# Substitutions in an antibody Fv directed at a cold shock domain

The target is a cold shock domain-containing protein from Gammaproteobacteria.

Target sequence: MEDPEYYKGIINTYNHLKGFGFIRREKGKDVFFFFEDFIERNANITIGDTVKFIIEKKPKGPRAFKIEVVSGIDQH

Starting Fv, numbered sequentially along each chain: VH: QVQLVQSGAEVKKPGASVKVSCKAFGYTFTAYYMHWVRQAPGQGLEWVGWIFVEVGFTNYAQKFQGRVTMTRDTSISTAYMELSRLRSDDTAVYYCARANPESRELDIWGQGTMVTVSS VL: DIQMTQSPSSVSASVGDRVTIACRASESIDDDLNWYQQRPGKAPQLLIYAASNLHSGVPSRFSGSGSGTDFTLTINSLQPEDFATYYCQQSYDNRYTFGGGTKLEIK

Predicted complex (target, then binder):
């Protein structure tokens, strides 16, 4: 069994109240995530961050897991 | 009522630049993407690019790379498109249109801005 | 970039006719296909999003179908206000592309 395929995307939306959001990819529909899907506990979830993740197909659509920030927003 | 209001018509010489504005009303400006689409006289629609309004990231059609710059000023809910090194085949109506961030369709369009490039 | 091919480029029809417009993508775009109507001298307006969902306020005589690479827009009972140009557009790729348009003229 090969290592899981990692994808890259940008945090497109995040609902701070309900703790979920969507990751935009270069192609394809946005990928759903919960805040708990980040590897790092208490990750600072910022719209615009570049993340890497794995996808699991769920009945309601693809869902991201093992999410890590690859590069954050530069605030210069 | 949700609407996008664009700046007025422009007449330019070849080699000049033009900057078109698009002011948003009636919705949360930073919650949507803003797209720019142009239409030469008698021709079809041509996508120019988008700006991720909340963050300022942009994505442009390949043919416009290096000539177009999209920006926004969130304090006045206004998006801008600047096209440089104009040539006669840039003559077109330029539309702004907002995109739903999740489903991506262009649901509200500005009235269009005619840009005429002539010697 | 994903190429969108629309056919026919124009069609003449009468009030009451059924009209079908085709749109083909150069690669699969799932259902990320939108349809716009543009009346002469006006900005485009959204008709259908995600291949088959009618935008708010669009009459039920409009319908869309398809997925993958082949899509259709159907007008089931053509009305005088439907004489316009119709564009398909993919939003699968971050770089959107439009079809060439289909001009619908009164016969």
């Amino acid at each position: 069994m090969e290592d899981p395929e990692y994808y890259k995307g940008i945090i497109n939306t995040y609902n701070h109240l309900k703790g979920f959001g969507f990751i935009r990819r270069e192609k394809g529909k946005d990928v759903f995530f919960f805040f708990e899907d980040f590897i790092e506990r208490n990750a600072n979830i910022t719209i615009g961050d570049t993340v890497k993740f794995i996808i699991e197909k769920k009945p309601k659509g693809p869902r991201a897991f093992k999410i890590e920030v690859v590069s954050g927003i530069d605030q210069h | 009522q949700v609407q996008l209001v664009q700046s007025g018509a422009e007449v330019k010489k070849p080699g000049a630049s033009v900057k078109v504005s698009c002011k948003a009303f009636g919705y949360t400006f930073t919650a949507y993407y803003m797209h720019w689409v142009r239409q030469a006289p008698g021709q079809g629609l041509e996508w120019v690019g988008w700006i991720f309004v909340e963050v300022g990231f942009t994505n442009y059609a390949q043919k416009f790379q290096g000539r177009v710059t999209m920006t926004r000023d969130t304090s006045i809910s206004t998006a801008y498109m600047e096209l440089s090194r104009l040539r006669s085949d840039d003559t077109a109506v330029y539309y702004c249109a907002r995109a739903n961030p999740e489903s991506r369709e262009l649901d509200i369009w500005g009235q269009g801005t005619m840009v005429t490039v002539s010697s | 970039d994903i190429q969108m091919t629309q056919s026919p480029s124009s069609v003449s029809a009468s009030v009451g006719d059924r009209v079908t417009i085709a749109c083909r993508a150069s690669e699969s775009i799932d259902d990320d296909l939108n349809w716009y109507q543009q009346r002469p001298g006006k900005a485009p307006q959204l008709l259908i999003y995600a291949a088959s969902n009618l935008h708010s306020g669009v009459p039920s005589r409009f319908s869309g179908s398809g997925s993958g690479t082949d899509f259709t827009l159907t007008i089931n009972s053509l009305q005088p206000e439907d004489f316009a140009t119709y564009y398909c557009q993919q939003s699968y790729d971050n770089r959107y592309t439009f079809g060439g348009g289909t001009k619908l003229e009164i016969k």

All structures and binding outcomes here are computed predictions, with no experimental measurement behind them.

(1) Relative to the starting design, heavy-chain F57L is predicted to favor complex formation. The phenylalanine in CDR-H2 rests against target I10 and G48, whereas leucine touches I10 and I73. Heavy-chain F52 now also reaches I10, although CDR-H3 loses contact with target T13 and F22. The smaller side chain may let CDR-H2 settle better around the nonpolar I10. This mutant becomes the best design so far.

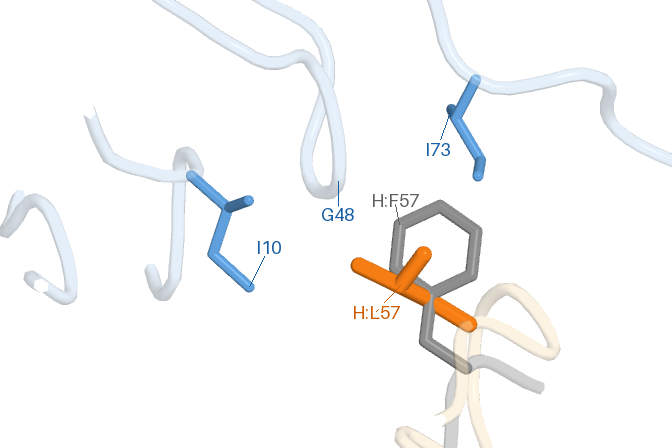
Heavy-chain F57L, with the old side chain gray, the new one orange, and target I10, G48 and I73 blue. Here and below, any dashes link polar atoms that lie close in one sampled model; only those that persist from model to model count as bonds in the text.

(2) With heavy-chain E54I, A99E and P101K installed, the Fv is expected to prove a superior binder. Where A99 in CDR-H3 has no steady contact, glutamate forms a salt bridge with target R24. Position 54 only grazes target I47 before and after, and K101 gives up the proline's backbone hydrogen bond to target N12. The new charge pair is a plausible source of the gain, but this mutant alone cannot separate the substitutions. All three are carried forward.

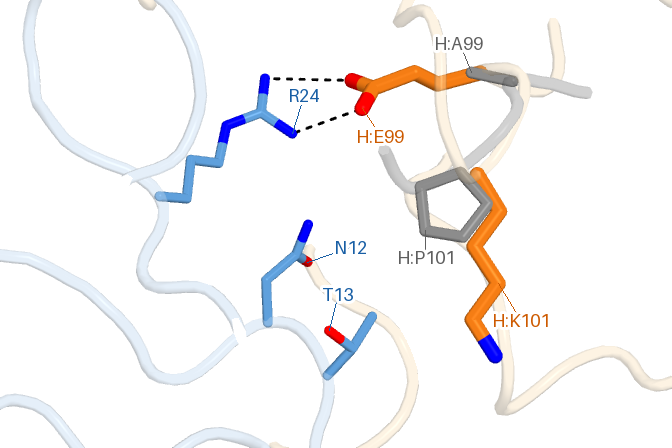
Heavy-chain P101K and A99E beside target N12, T13 and R24.

(3) For heavy-chain Y33F with light-chain E27A and D93L, predicted binding stays about level with the best design so far. F33 still lies against target R24 but lacks the hydroxyl that bonds to target N12, which heavy-chain K101 now engages instead. A27 loses a salt bridge to target K27, while L93 keeps the aspartate's contact with that lysine. The lost interactions appear dispensable or compensated in this combination. None of the substitutions is kept.

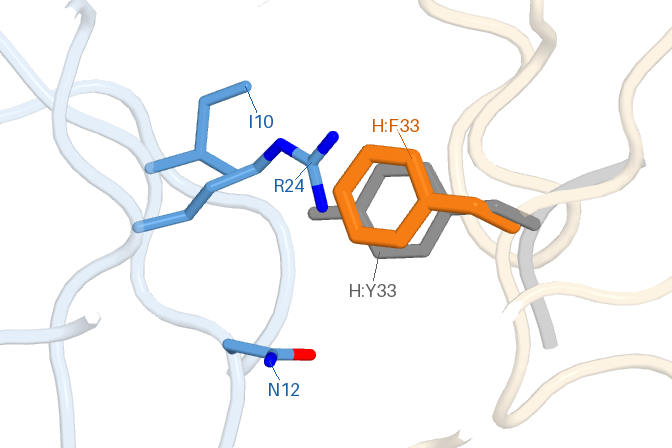
Heavy-chain Y33F beside target I10, N12 and R24.

(4) Heavy-chain R104Q is predicted to render the Fv less potent at binding. The arginine forms a salt bridge with target D30, donates a hydrogen bond to the backbone of G28 and lies along R24. Glutamine, shorter and neutral, merely brushes these residues, and light-chain N94 also loses its hydrogen bonds to target R24 and E26. The arginine's contacts apparently outweigh any repulsion from R24, and it stays.

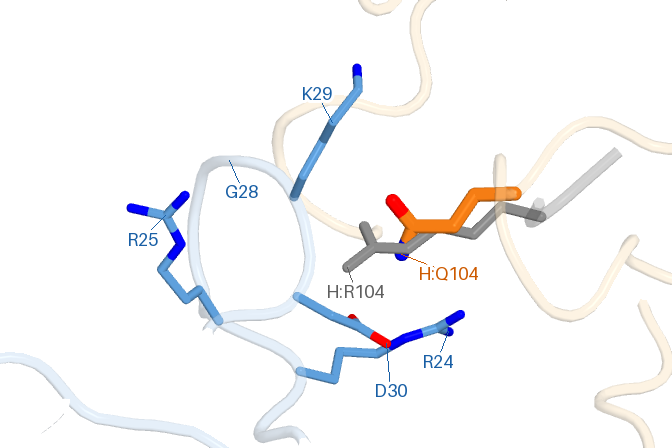
Heavy-chain R104Q near target R24, G28, K29 and D30.

(5) Relative to the best design so far, heavy-chain E99T seems in the model to disfavor complex formation. Threonine makes no steady target contact, so the salt bridge to target R24 disappears. New contacts from heavy-chain K101 to target N12, T13 and R24 do not appear to make up for it. E99 is retained.

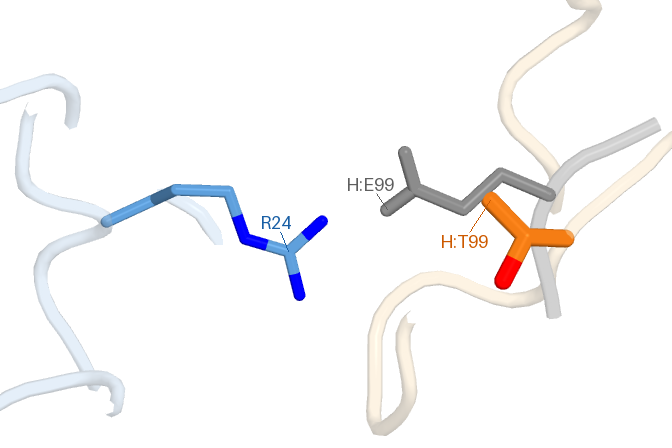
Heavy-chain E99T and target R24.

(6) With heavy-chain E99S and light-chain E27W and Y92Q installed, the Fv is expected to prove a far inferior binder. The replaced glutamates pair with target R24 and K27, respectively, and Y92 lies against target K27 and G28. The mutant cannot be placed reliably on the target, so its contacts are unknown and no single substitution can be blamed. It is set aside.

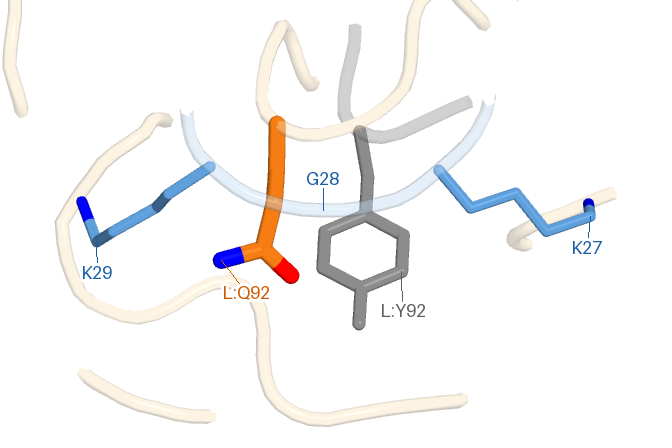
Light-chain Y92Q with target K27, G28 and K29.

(7) For heavy-chain E99Q, predicted binding deteriorates. Glutamine has nearly the shape of glutamate and still hydrogen-bonds to target R24, but it cannot form a salt bridge. Since no other contact changes, the comparison suggests that the negative charge itself matters, in keeping with the threonine result. Glutamate stays.

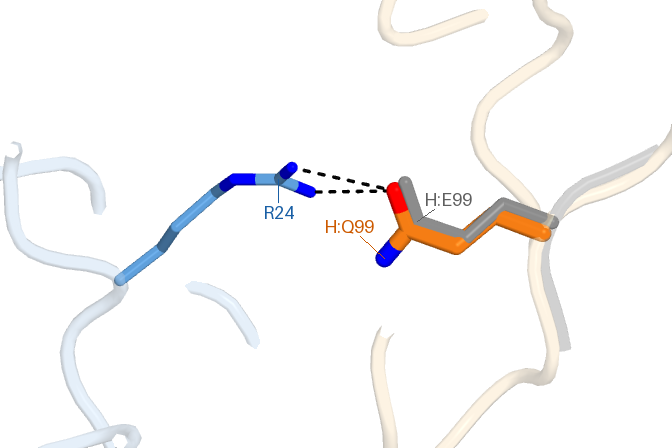
Heavy-chain E99Q and target R24.

(8) Heavy-chain Y33T is predicted to make the Fv much less potent at binding. The tyrosine in CDR-H1 hydrogen-bonds to target N12 and lays its ring against R24, while threonine offers only a hydrogen bond to R24. Hydrogen bonds from heavy-chain R104 to target G28 and from light-chain N94 to R24 also vanish, suggesting that the disturbance spreads to other loops. The substitution is dropped.

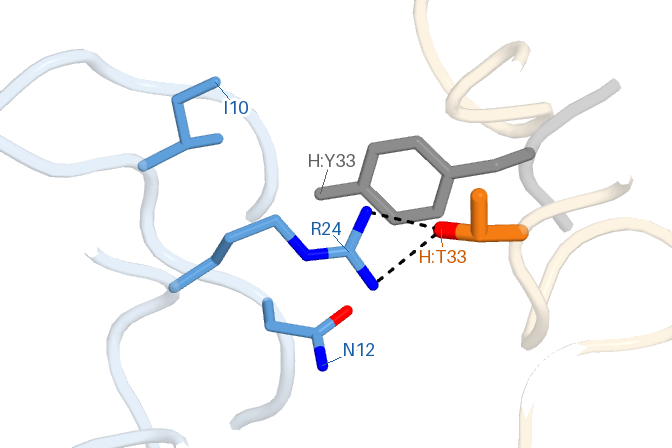
Heavy-chain Y33T near target I10, N12 and R24.

(9) Relative to the best design so far, heavy-chain Y33G is computed to disfavor complex formation. Glycine loses the tyrosine's contacts, but heavy-chain W50 now meets target R24 and heavy-chain K101 bonds to target N12. This partial replacement may explain why glycine costs less than threonine. Y33 is kept.

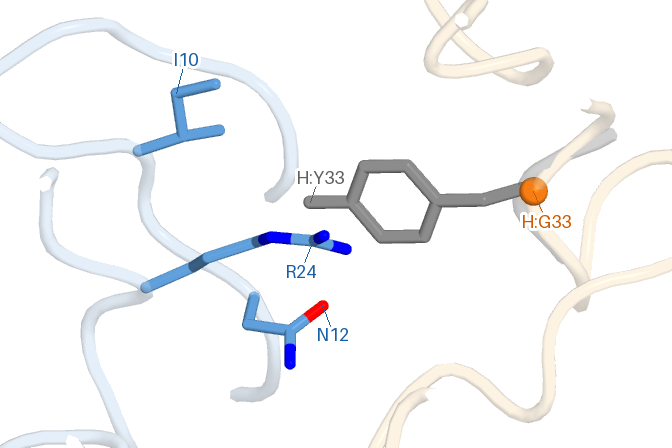
Heavy-chain Y33G near target I10, N12 and R24.

(10) With heavy-chain Y33R installed, the Fv is expected to be an inferior binder. Arginine preserves the hydrogen bond to target N12 and the contact with R24, but brings like charges together. Heavy-chain F52 and L57 also lose touch with target I10. Taken together, the mutants at position 33 suggest a preference for an uncharged aromatic ring, and tyrosine remains.

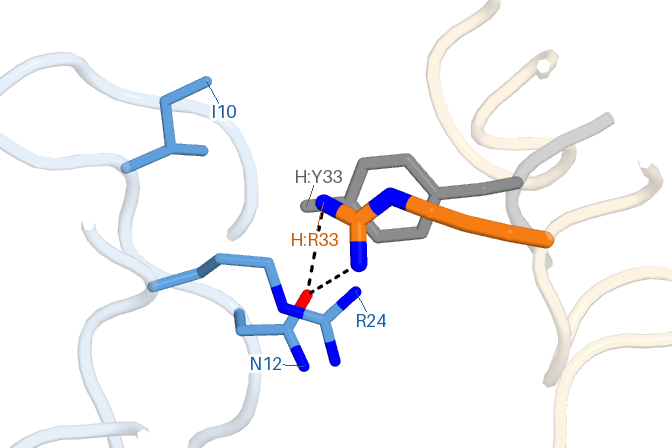
Heavy-chain Y33R near target I10, N12 and R24.

(11) For light-chain Y96F, modelled binding persists essentially unchanged. In this comparison either ring in CDR-L3 only skims target R24, so the hydroxyl probably contributes little. Heavy-chain K101 gains a hydrogen bond to the backbone of target N12 without evident benefit. The substitution is not adopted.

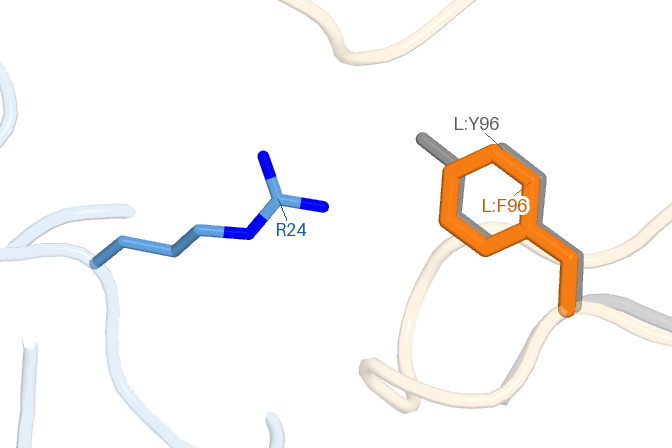
Light-chain Y96F and target R24.

(12) Heavy-chain L57R is predicted to leave the Fv about equally potent at binding. Arginine maintains the leucine's contact with target I10 and adds hydrogen bonds to T50 and the backbone of G48. These may only repay the cost of desolvating and ordering a long, charged side chain. L57 stays.

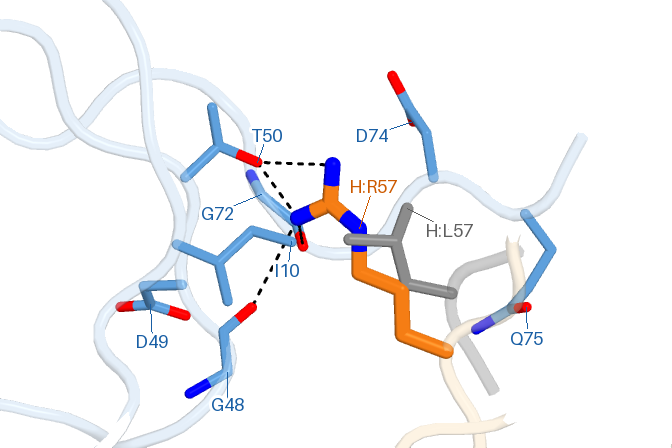
Heavy-chain L57R among target residues including I10, G48 and T50.

(13) Relative to the best design so far, heavy-chain F52T seems in the model to disfavor complex formation. The phenyl ring spans target I10, I47 and G48, whereas threonine holds no steady contact. It is probably too small to cover this nonpolar patch, even with heavy-chain L57 now touching G48. F52 is retained.

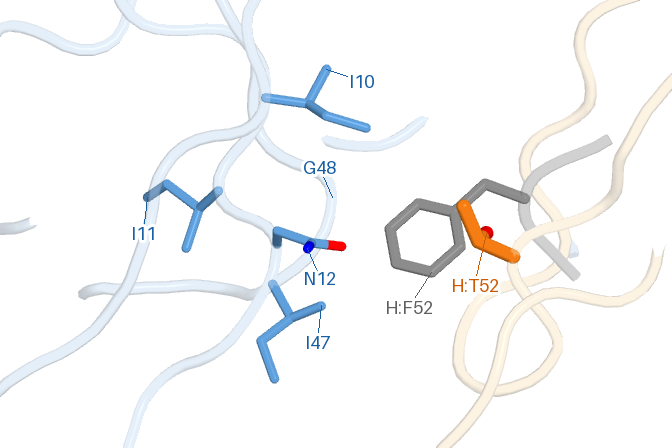
Heavy-chain F52T near target I10, I47 and G48.

(14) With heavy-chain Y33R and F52Y and light-chain E27D installed, the Fv is expected to prove a far poorer binder. The original residues engage target N12 and R24, the I10 patch, and K27, respectively. No dependable model of the new complex emerges. Y33R alone costs less, so the other substitutions probably add to the harm, though their shares are unknown. None is kept.

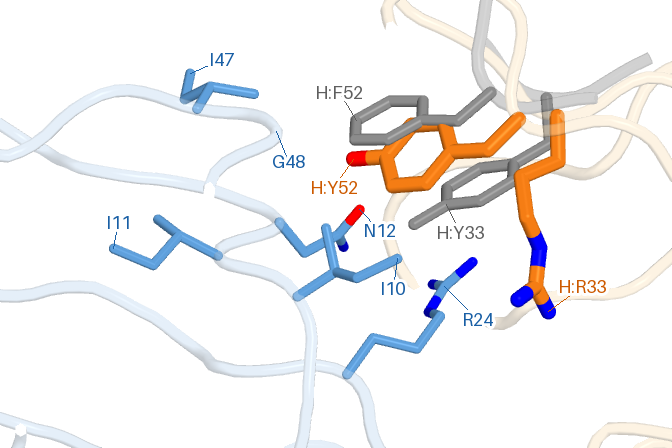
Heavy-chain F52Y and Y33R with target I10, N12, R24, I47 and G48.

(15) For heavy-chain W50D and F52A with light-chain D32T, predicted binding deteriorates sharply. Both aromatic rings touch target I10, and neither replacement makes a lasting target contact. T32 still meets target K29 but lacks the aspartate's salt bridge. Uncovering the nonpolar patch while removing a charge pair plausibly explains the large loss. The mutant is discarded.

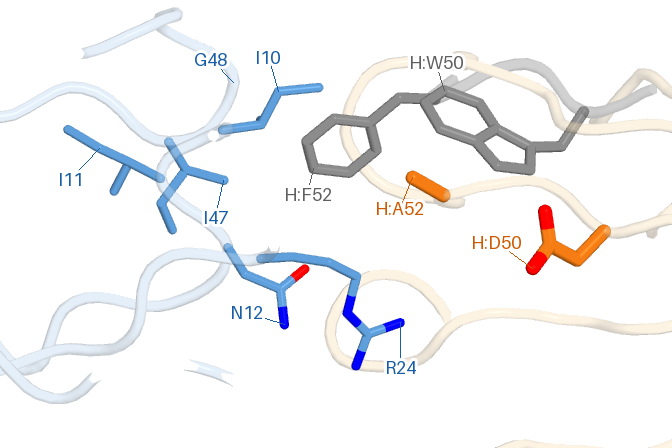
Heavy-chain F52A and W50D with target I10, R24, I47 and G48.

(16) Light-chain N94Y is predicted to leave binding potency about the same. Tyrosine trades the asparagine's hydrogen bonds to target R24 and the R25 backbone for surface contact along R24, R25 and E26. The main-chain hydrogen bond with E26 survives, and the exchange appears roughly even. N94 stays.

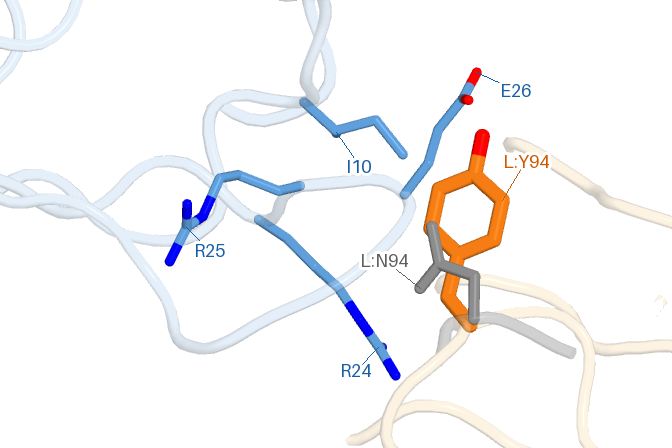
Light-chain N94Y beside target R24, R25 and E26.

(17) Relative to the best design so far, heavy-chain V55S is computed to favor complex formation. Valine and serine both touch target G48, so the local contacts do not explain the gain. Heavy-chain K101 now rests against target N12 and bonds to its backbone, which may help, although that bond brings no gain in the light-chain Y96F mutant. V55S is carried forward.

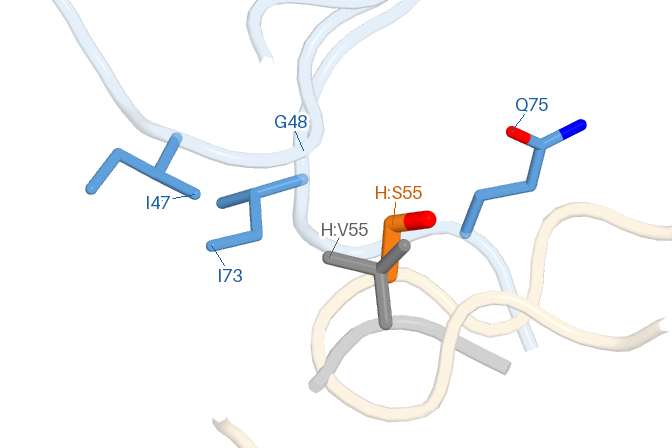
Heavy-chain V55S near target I47, G48, I73 and Q75.

The best design overall carries heavy-chain E54I, V55S, F57L, A99E and P101K, with the light chain unchanged. Its interface is modelled with confidence, and it is predicted to bind far better than the starting Fv.

Final sequence: VH: QVQLVQSGAEVKKPGASVKVSCKAFGYTFTAYYMHWVRQAPGQGLEWVGWIFVISGLTNYAQKFQGRVTMTRDTSISTAYMELSRLRSDDTAVYYCARENKESRELDIWGQGTMVTVSS VL: DIQMTQSPSSVSASVGDRVTIACRASESIDDDLNWYQQRPGKAPQLLIYAASNLHSGVPSRFSGSGSGTDFTLTINSLQPEDFATYYCQQSYDNRYTFGGGTKLEIK

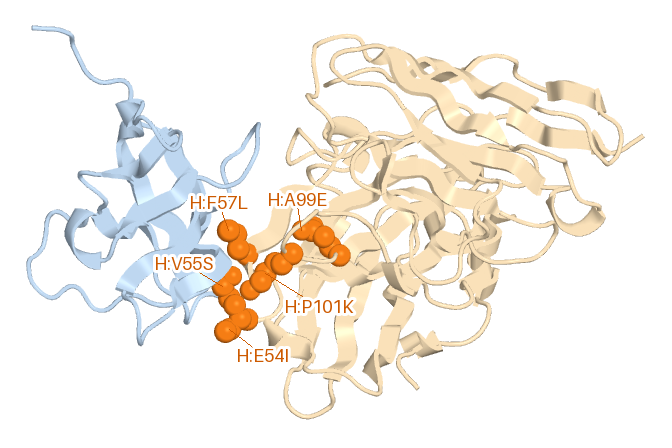
The whole final complex, with the target pale blue, the binder pale orange and side chains that differ from the start as orange spheres.

The predictions favor a binder that surrounds target R24. Heavy-chain position 99 does best with a negatively charged glutamate, and position 33 with an uncharged aromatic ring. Heavy-chain position 104 prefers arginine to glutamine, probably because it reaches target D30 and the G28 backbone.

Over target I10, I47 and G48, they favor nonpolar cover centered on the ring of heavy-chain F52, with W50 alongside, leucine or arginine at 57 and a small serine at 55. In the favored design, acidic light-chain E27, D31 and D32 face target K27 and K29, while light-chain Y92 and N94 hold the same loop through backbone hydrogen bonds. Light-chain positions 94 and 96 tolerate the aromatic replacements tried.

The predictions disfavor neutralizing heavy-chain E99 or R104, shrinking the rings at heavy-chain 33 or 52, and placing a positive charge at 33 beside target R24. Extra hydrogen bonds alone do not reliably improve predicted binding.